A binder for the BRCT domain of DNA ligase from Phytoplasma australiense must solve a problem of mixed chemistry. The site places greasy side chains, which favor burial, beside glutamates and lysines, which need water or a polar partner. The binder here is a nanobody, altered by successive swaps. All structures and binding effects are computed estimates, untested by experiment.

Target sequence: KAPNFFTNKKVVLTGSLQNYTRSQIKKLLIQKGAIINDALSSQTHLLITGANPGSKLQKAKTLNIQIIEEKELEELIQEK

Starting nanobody, numbered sequentially along the chain: EVQLVESGGGLVQAGGSLRLSCVASGITISKRPMAWYRQPPGNERDWVATIVRKNKFYADSVKGRFTVSRDNAKNTLYLQMNSLEPEDTATYYCWDHSDGIWGQGTLVTVSS

A model of the two together, with the target as the first chain:
């Protein structure tokens, strides 16, 4: 079985997701091996953005942090 | 039946380039996440790159050197590997995220 996309990735969430509460998505990502942080840093691997992402989106762009939108998140959390 | 067939591996000197191809059948690669993994000799398979929709994601060890892409008309996933290092030596596998299907792998050997 392949290591899933999220294993050992340091992830920050921002904005509002349409299909998940923040608690729901945090639990799912932790189950997949992600490390959830509240603040962006140079060590952050992924920013997951929902609607109204605020200043974290711009900070992620400045730090060259990879950004996932909800549609991509939904495809990546599904696996057979 | 889903099949993924990798090609393009070989022996290359450090600093060189290779382009790997993965031809898919039984699926439409443009409609699902696709990925490259690699297995160095004597080690576990490591994630290399993922393409989902128009976005591309890379392991830290390959960022800036490798590019994942796909040609939807040929139903083919590519991995362009530049500035190759001996540590990139591995068997490279194409992976269909949605069905969990691996290709057979293509060996890349980078000599110093």
């Amino acid at each position: 079985k392949a290591p899933n996309f999220f294993t050992n990735k340091k992830v920050v969430l921002t904005g509002s997701l349409q299909n998940y509460t923040r608690s729901q998505i945090k639990k799912l990502l932790i189950q997949k091996g992600a490390i959830i942080n509240d603040a962006l840093s140079s060590q952050t691997h992924l920013l997951i953005t929902g609607a109204n992402p605020g200043s974290k989106l711009q900070k992620a762009k400045t730090l060259n942090i990879q950004i996932i939108e909800e549609k991509e998140l939904e495809e990546l959390i599904q696996e057979k | 039946e889903v099949q993924l067939v990798e090609s393009g591996g070989g022996l290359v000197q450090a600093g060189g380039s290779l382009r790997l191809s993965c031809v898919a059948s039984g699926i439409t690669i443009s409609k699902r996440p696709m990925a490259w993994y690699r297995q160095p000799p004597g080690n576990e398979r490591d994630w290399v790159a993922t393409i989902v929709r128009k976005n591309k994601f890379y392991a830290d060890s390959v960022k800036g050197r490798f590019t994942v892409s796909r040609d939807n008309a040929k139903n083919t996933l590519y991995l362009q590997m530049n500035s190759l290092e001996p540590e990139d030596t591995a068997t490279y596998y194409c992976w269909d995220h949605s069905d969990g299907i691996w290709g057979q792998g293509t060996l890349v050997t980078v000599s110093s």

Initially, the nanobody's Trp47, Thr50 and Phe57 surround target Phe5. Its Pro33, Val52 and Arg53 meet the helix bearing target Glu72, Glu75 and Leu76, while CDR3 reaches the target's C-terminal tail. Every swap is in the nanobody, and each mutant is compared with the parent sequence, the best design so far.

F57E/H97D is predicted to weaken binding sharply, leaving no reliable pose. In CDR2, Phe57 lay against target Phe5, Leu46, Gln66 and Ile68; in CDR3, His97 hydrogen-bonded to the backbone of target Leu76 and Gln78. Burying a carboxylate in the greasy patch is probably costly, but the swaps cannot be judged separately. The parent stays.

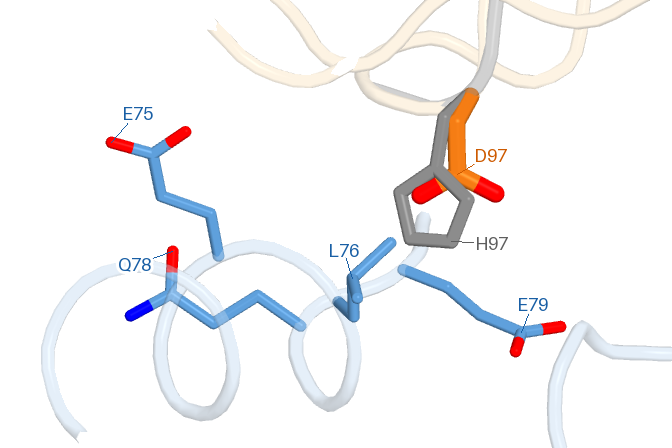
H97D overlaid on the parent pose near target Leu76 and Gln78, with the old side chain gray, the new orange and target residues blue. Only one of the repeated predictions is pictured each time, with dashes for its possible hydrogen bonds; the text goes by what most predictions agree on, which may be fewer bonds.

S98R/D99S leaves predicted binding about the same and is not kept. In CDR3, Ser99 gives up the salt bridge from Asp99 to target Lys80, while Arg98 only grazes target Gln78. That bridge may contribute little, or the swaps may offset each other.

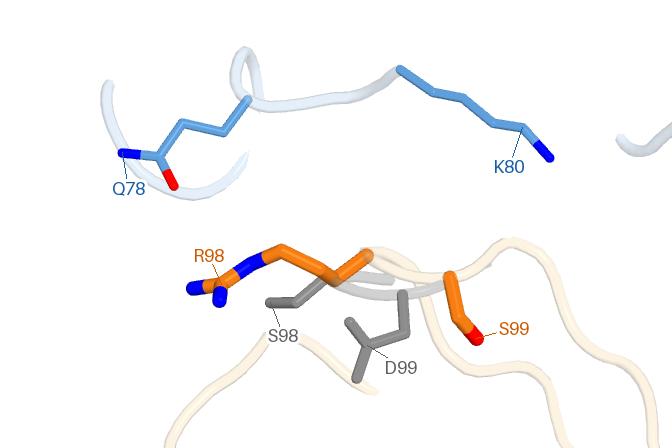
S98R/D99S beside target Gln78 and Lys80.

H97Y/S98R is predicted to strengthen binding and becomes the parent sequence. Tyr97 trades the histidine's hydrogen bonds for contact with target Asn4 and Phe5. Arg98 hydrogen-bonds to target Gln78, and its backbone pairs with that of target Lys80. Aromatic contact and a better-held tail could both help.

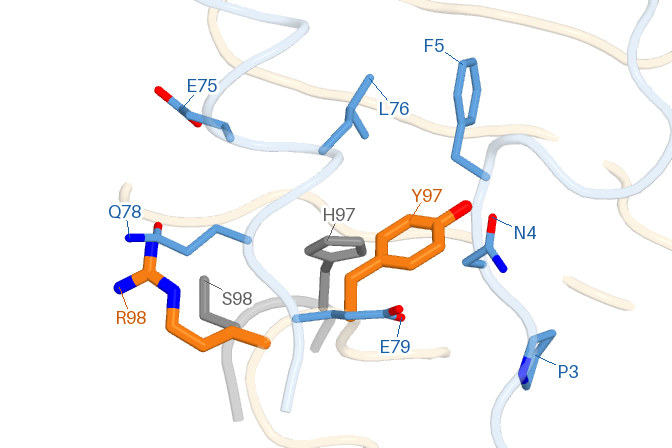
H97Y/S98R near target Asn4, Phe5 and Gln78.

With P33E/Y58D, predicted binding weakens greatly and the placement becomes uncertain. Pro33, in CDR1, rested against target Glu75 and Leu76, where a glutamate would face like charge. Tyr58 bonded to target Gln66 through its backbone, so the cost of aspartate is less clear. Neither is kept.

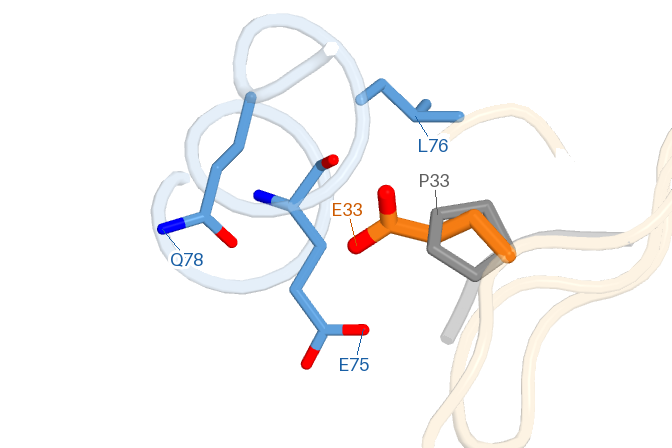
P33E overlaid on the parent pose beside target Glu75 and Leu76.

R53L/Y97H is predicted to weaken binding and is dropped. Leu53, in CDR2, still touches target Lys71 and Glu72 but cannot form the arginine's salt bridge to target Glu75. His97 leaves target Phe5 for Leu76. Arg98 picks up Glu75, apparently without making good the losses.

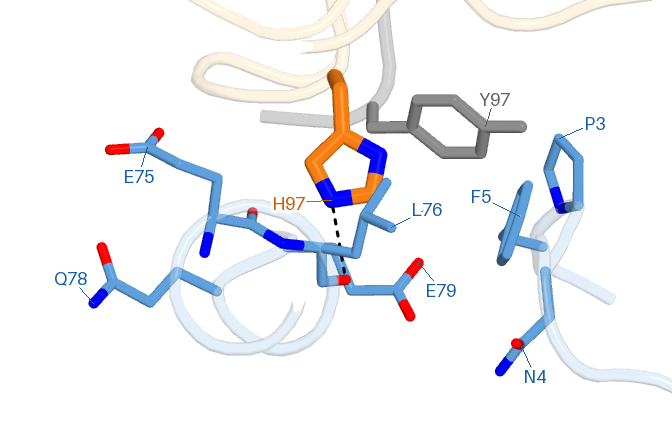
Y97H among target Phe5, Leu76 and Glu79.

F57A also weakens predicted binding, so Phe57 remains. Alanine touches target Phe5 and Gln66 but falls short of Ile68, suggesting that this patch needs a larger side chain to cover it.

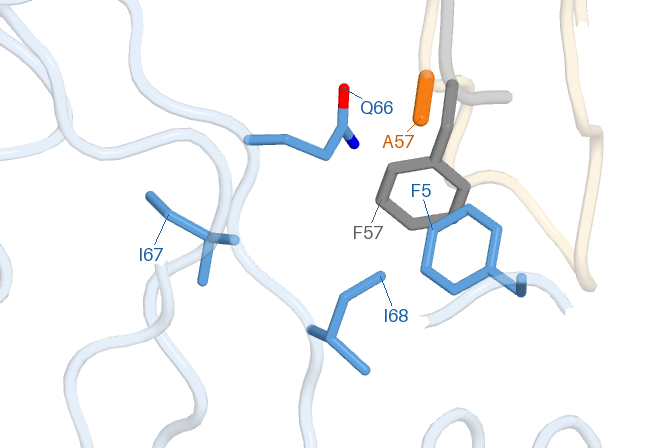
F57A facing target Phe5, Gln66 and Ile68.

For P33K/R53H, the prediction is much weaker binding with no dependable pose, and the parent stands. Lysine might seem suited to target Glu75, but it replaces a compact ring that also touched target Leu76. Histidine, shorter and mostly neutral, is a poor substitute in Arg53's salt bridge.

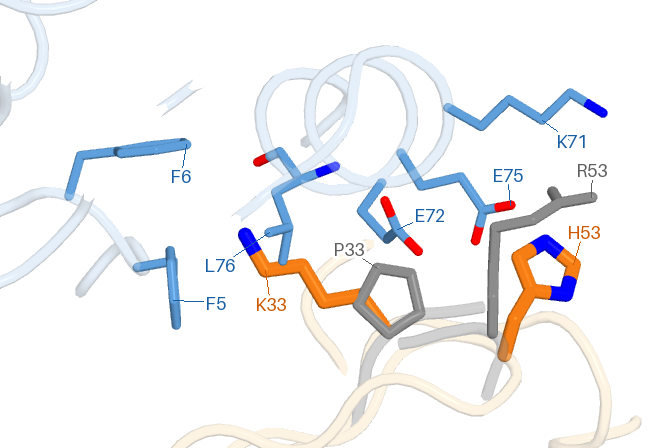
P33K/R53H overlaid on the parent pose near target Glu72, Glu75 and Leu76.

P33A alone is predicted to weaken binding and is set aside. Alanine gains a backbone hydrogen bond to target Glu75 but loses Leu76, and the nanobody's Trp95 slips off target Ala2 and Pro3. Proline probably supplies both nonpolar contact and loop rigidity.

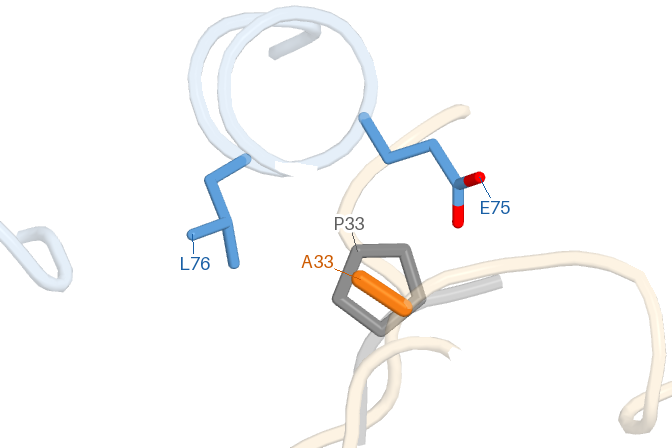
P33A beside target Glu75 and Leu76.

F57Y/Y97D strengthens predicted binding and is carried forward. Tyr57 preserves the ring's contacts and adds a hydrogen bond to the backbone of target Ile67. Asp97 gives up target Asn4 and Phe5, and its backbone bonds to target Lys80. Aspartate is thus tolerated here, which suggests Glu57 was the greater liability in F57E/H97D.

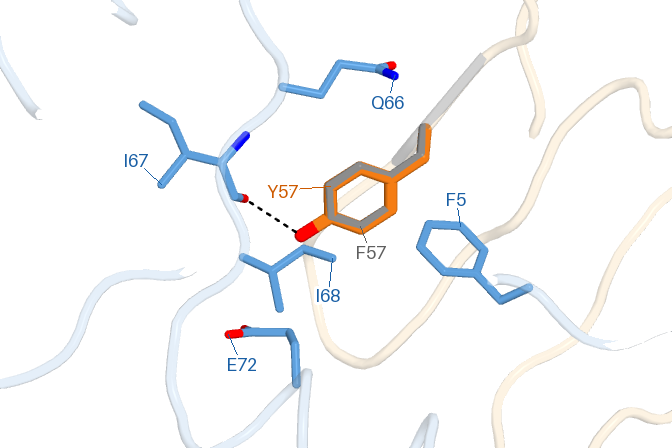
F57Y near target Phe5, Ile67 and Ile68.

Y57I makes no appreciable difference to predicted binding, and Tyr57 stays. Isoleucine loses the bond to target Ile67 but still covers Phe5, Gln66 and Ile68. Neither the ring nor its hydroxyl appears essential.

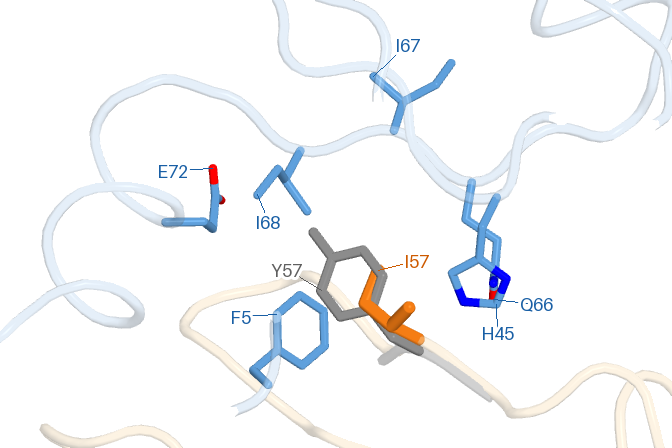
Y57I facing target Phe5, Gln66 and Ile68.

Y57L is predicted to strengthen binding, giving a new parent sequence. Leucine touches the same target residues as isoleucine, but now the nanobody's Asn55 bonds to the backbone of target Ile67, and Asp97 forms a salt bridge with target Lys80. Leucine's different branching may let the surrounding interface settle better.

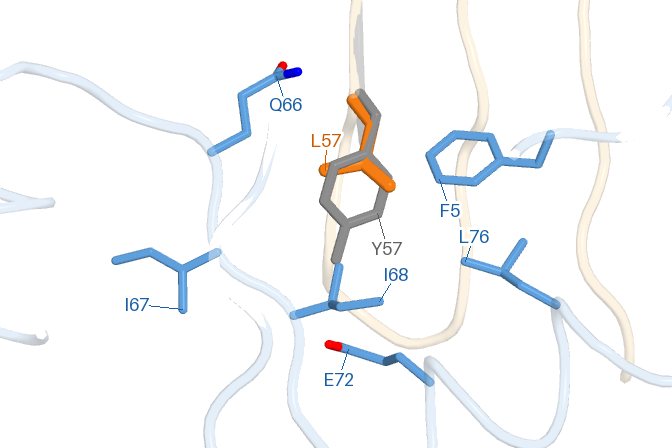
Y57L facing target Phe5, Gln66 and Ile68.

W95I brings a large predicted weakening, with no convincing pose, and is discarded. Trp95, in CDR3, spanned target Ala2, Pro3 and Lys80, at both ends of the chain. Isoleucine is hydrophobic but probably too small to replace the broad indole.

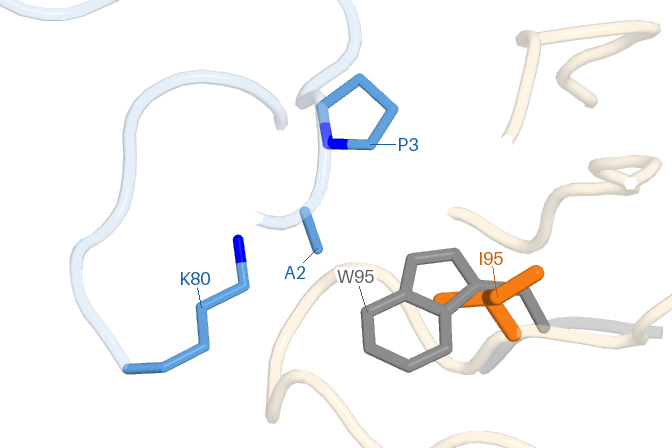
W95I near target Ala2, Pro3 and Lys80.

P33A/R98A is predicted to weaken binding severely, leaving the complex ill-defined, and is not adopted. It removes the proline ring from target Glu75 and Leu76, along with an arginine that now only brushes target Gln78 and Lys80. Those light contacts do not explain a loss beyond that seen earlier with P33A.

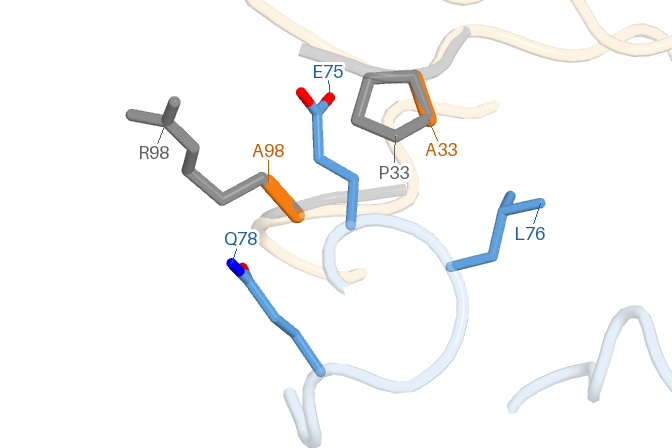
P33A/R98A overlaid on the parent pose near target Glu75, Leu76 and Gln78.

I29V/P33A likewise gives much weaker predicted binding and is dropped. Ala33 scarcely reaches target Glu75 and Leu76, and Asp97 loses its salt bridge to target Lys80. Neither residue at position 29 contacts the target steadily, so any effect there is presumably indirect, through the shape of CDR1.

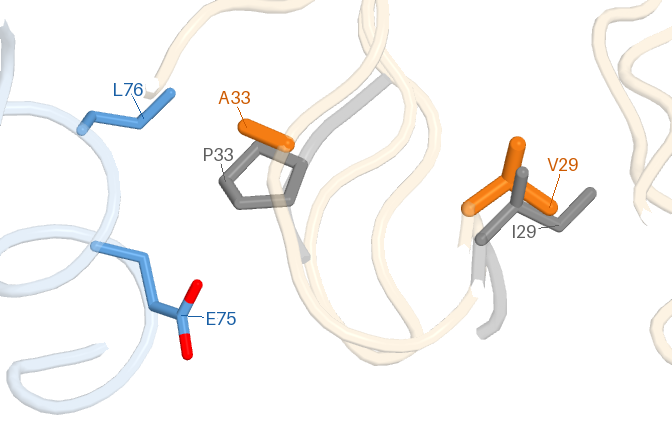
I29V/P33A with target Glu75 and Leu76.

R53E/R98G is predicted to weaken binding drastically, and no trustworthy pose emerges. Glu53 would replace the salt bridge to target Glu75 with repulsion, while Gly98 may loosen CDR3 near the target's tail. Both arginines stay.

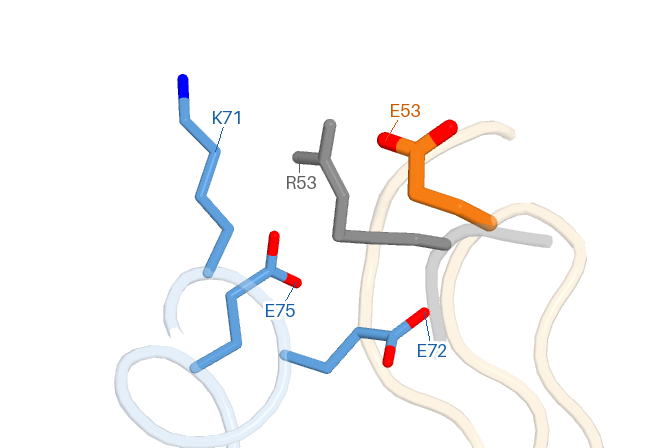
R53E overlaid on the parent pose beside target Lys71, Glu72 and Glu75.

Under N55T/L57E, predicted binding weakens steeply and the pose is unresolved, so the parent is retained. Threonine may not reproduce Asn55's hydrogen bonds to target Ile67 and Glu72, and glutamate again brings charge to the patch around target Phe5 and Ile68.

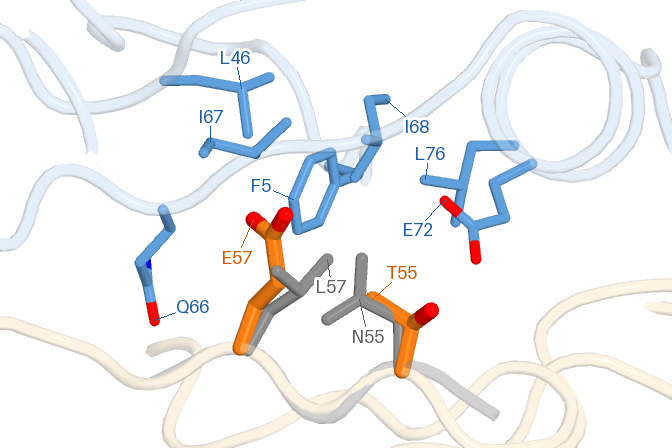
N55T/L57E overlaid on the parent pose near target Phe5, Ile68 and Glu72.

P33A/D97Y weakens predicted binding and is left behind. Ala33 makes only glancing contact with the target helix, and Tyr97 exchanges the salt bridge to target Lys80 for contact with target Phe5 and Leu76. Since P33A was costly alone, the tyrosine need not be at fault.

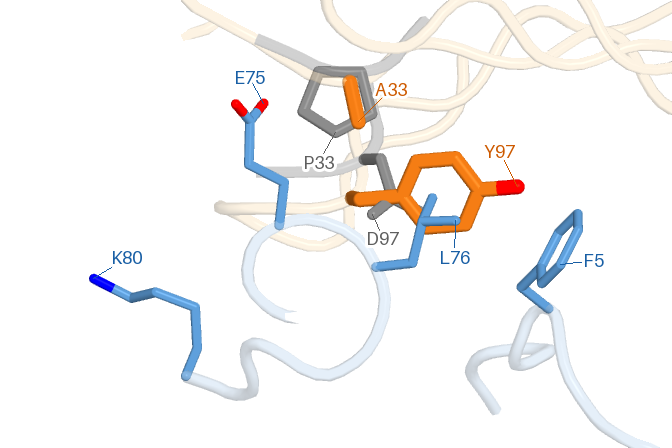
P33A/D97Y among target Phe5, Glu75, Leu76 and Lys80.

N55R/Y58L is predicted to strengthen binding and becomes the parent sequence. Arg55, in CDR2, keeps the hydrogen bond to the backbone of target Ile67 and loses the one to Glu72, but lies along Ile68 and forms a salt bridge with Glu69. Leu58 preserves the backbone bond to target Gln66, and framework Lys63 gains a bond to target Asn64. Arginine's reach and charge offer a plausible explanation, though neither swap is tested alone.

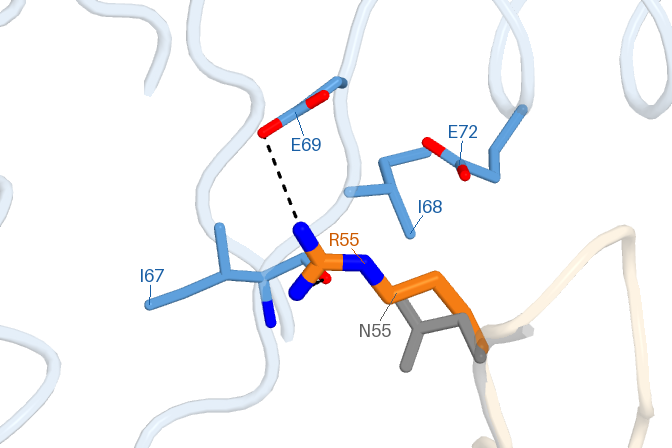
N55R beside target Ile67, Ile68, Glu69 and Glu72.

T50I is predicted to weaken binding greatly, with no secure placement, and is not kept. Thr50, in CDR2, sits against target Phe5. Isoleucine's extra bulk may crowd that ring, or the lost hydroxyl may matter; greater hydrophobicity alone is no guarantee of fit.

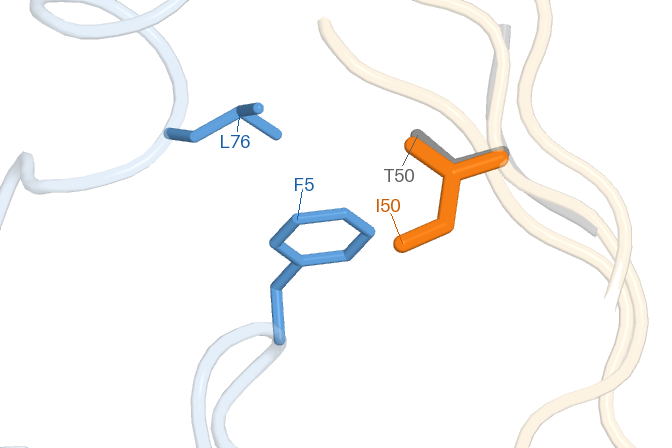
T50I overlaid on the parent pose near target Phe5 and Leu76.

The best design overall carries N55R/F57L/Y58L/H97D/S98R relative to the start. It has a confidently modeled interface and is predicted to bind far more strongly.

Final nanobody: EVQLVESGGGLVQAGGSLRLSCVASGITISKRPMAWYRQPPGNERDWVATIVRKRKLLADSVKGRFTVSRDNAKNTLYLQMNSLEPEDTATYYCWDDRDGIWGQGTLVTVSS

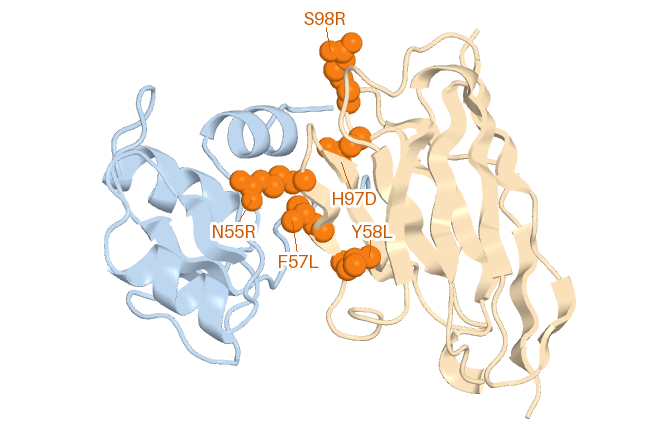
The final complex, with the target pale blue, the nanobody pale orange and side chains differing from the start as orange spheres.

The predictions favor a closely fitted cover for target Phe5 and Ile68, built from nanobody Trp47, a small Thr50 and a sizable uncharged residue at 57, preferably leucine. Along the target helix, they favor Pro33 and Val52 against Leu76, with Arg53 pairing with Glu75; nearby, Arg55 reaches target Glu69. At the target's chain ends, they favor the broad ring of Trp95, with Asp97 answering target Lys80. Position 58 bonds through its backbone and accepts tyrosine or leucine. The changes to avoid are replacing Pro33, shrinking Trp95, putting isoleucine at 50 or alanine at 57 and, judging from paired swaps, placing glutamate at 57 or removing the positive charge at 53.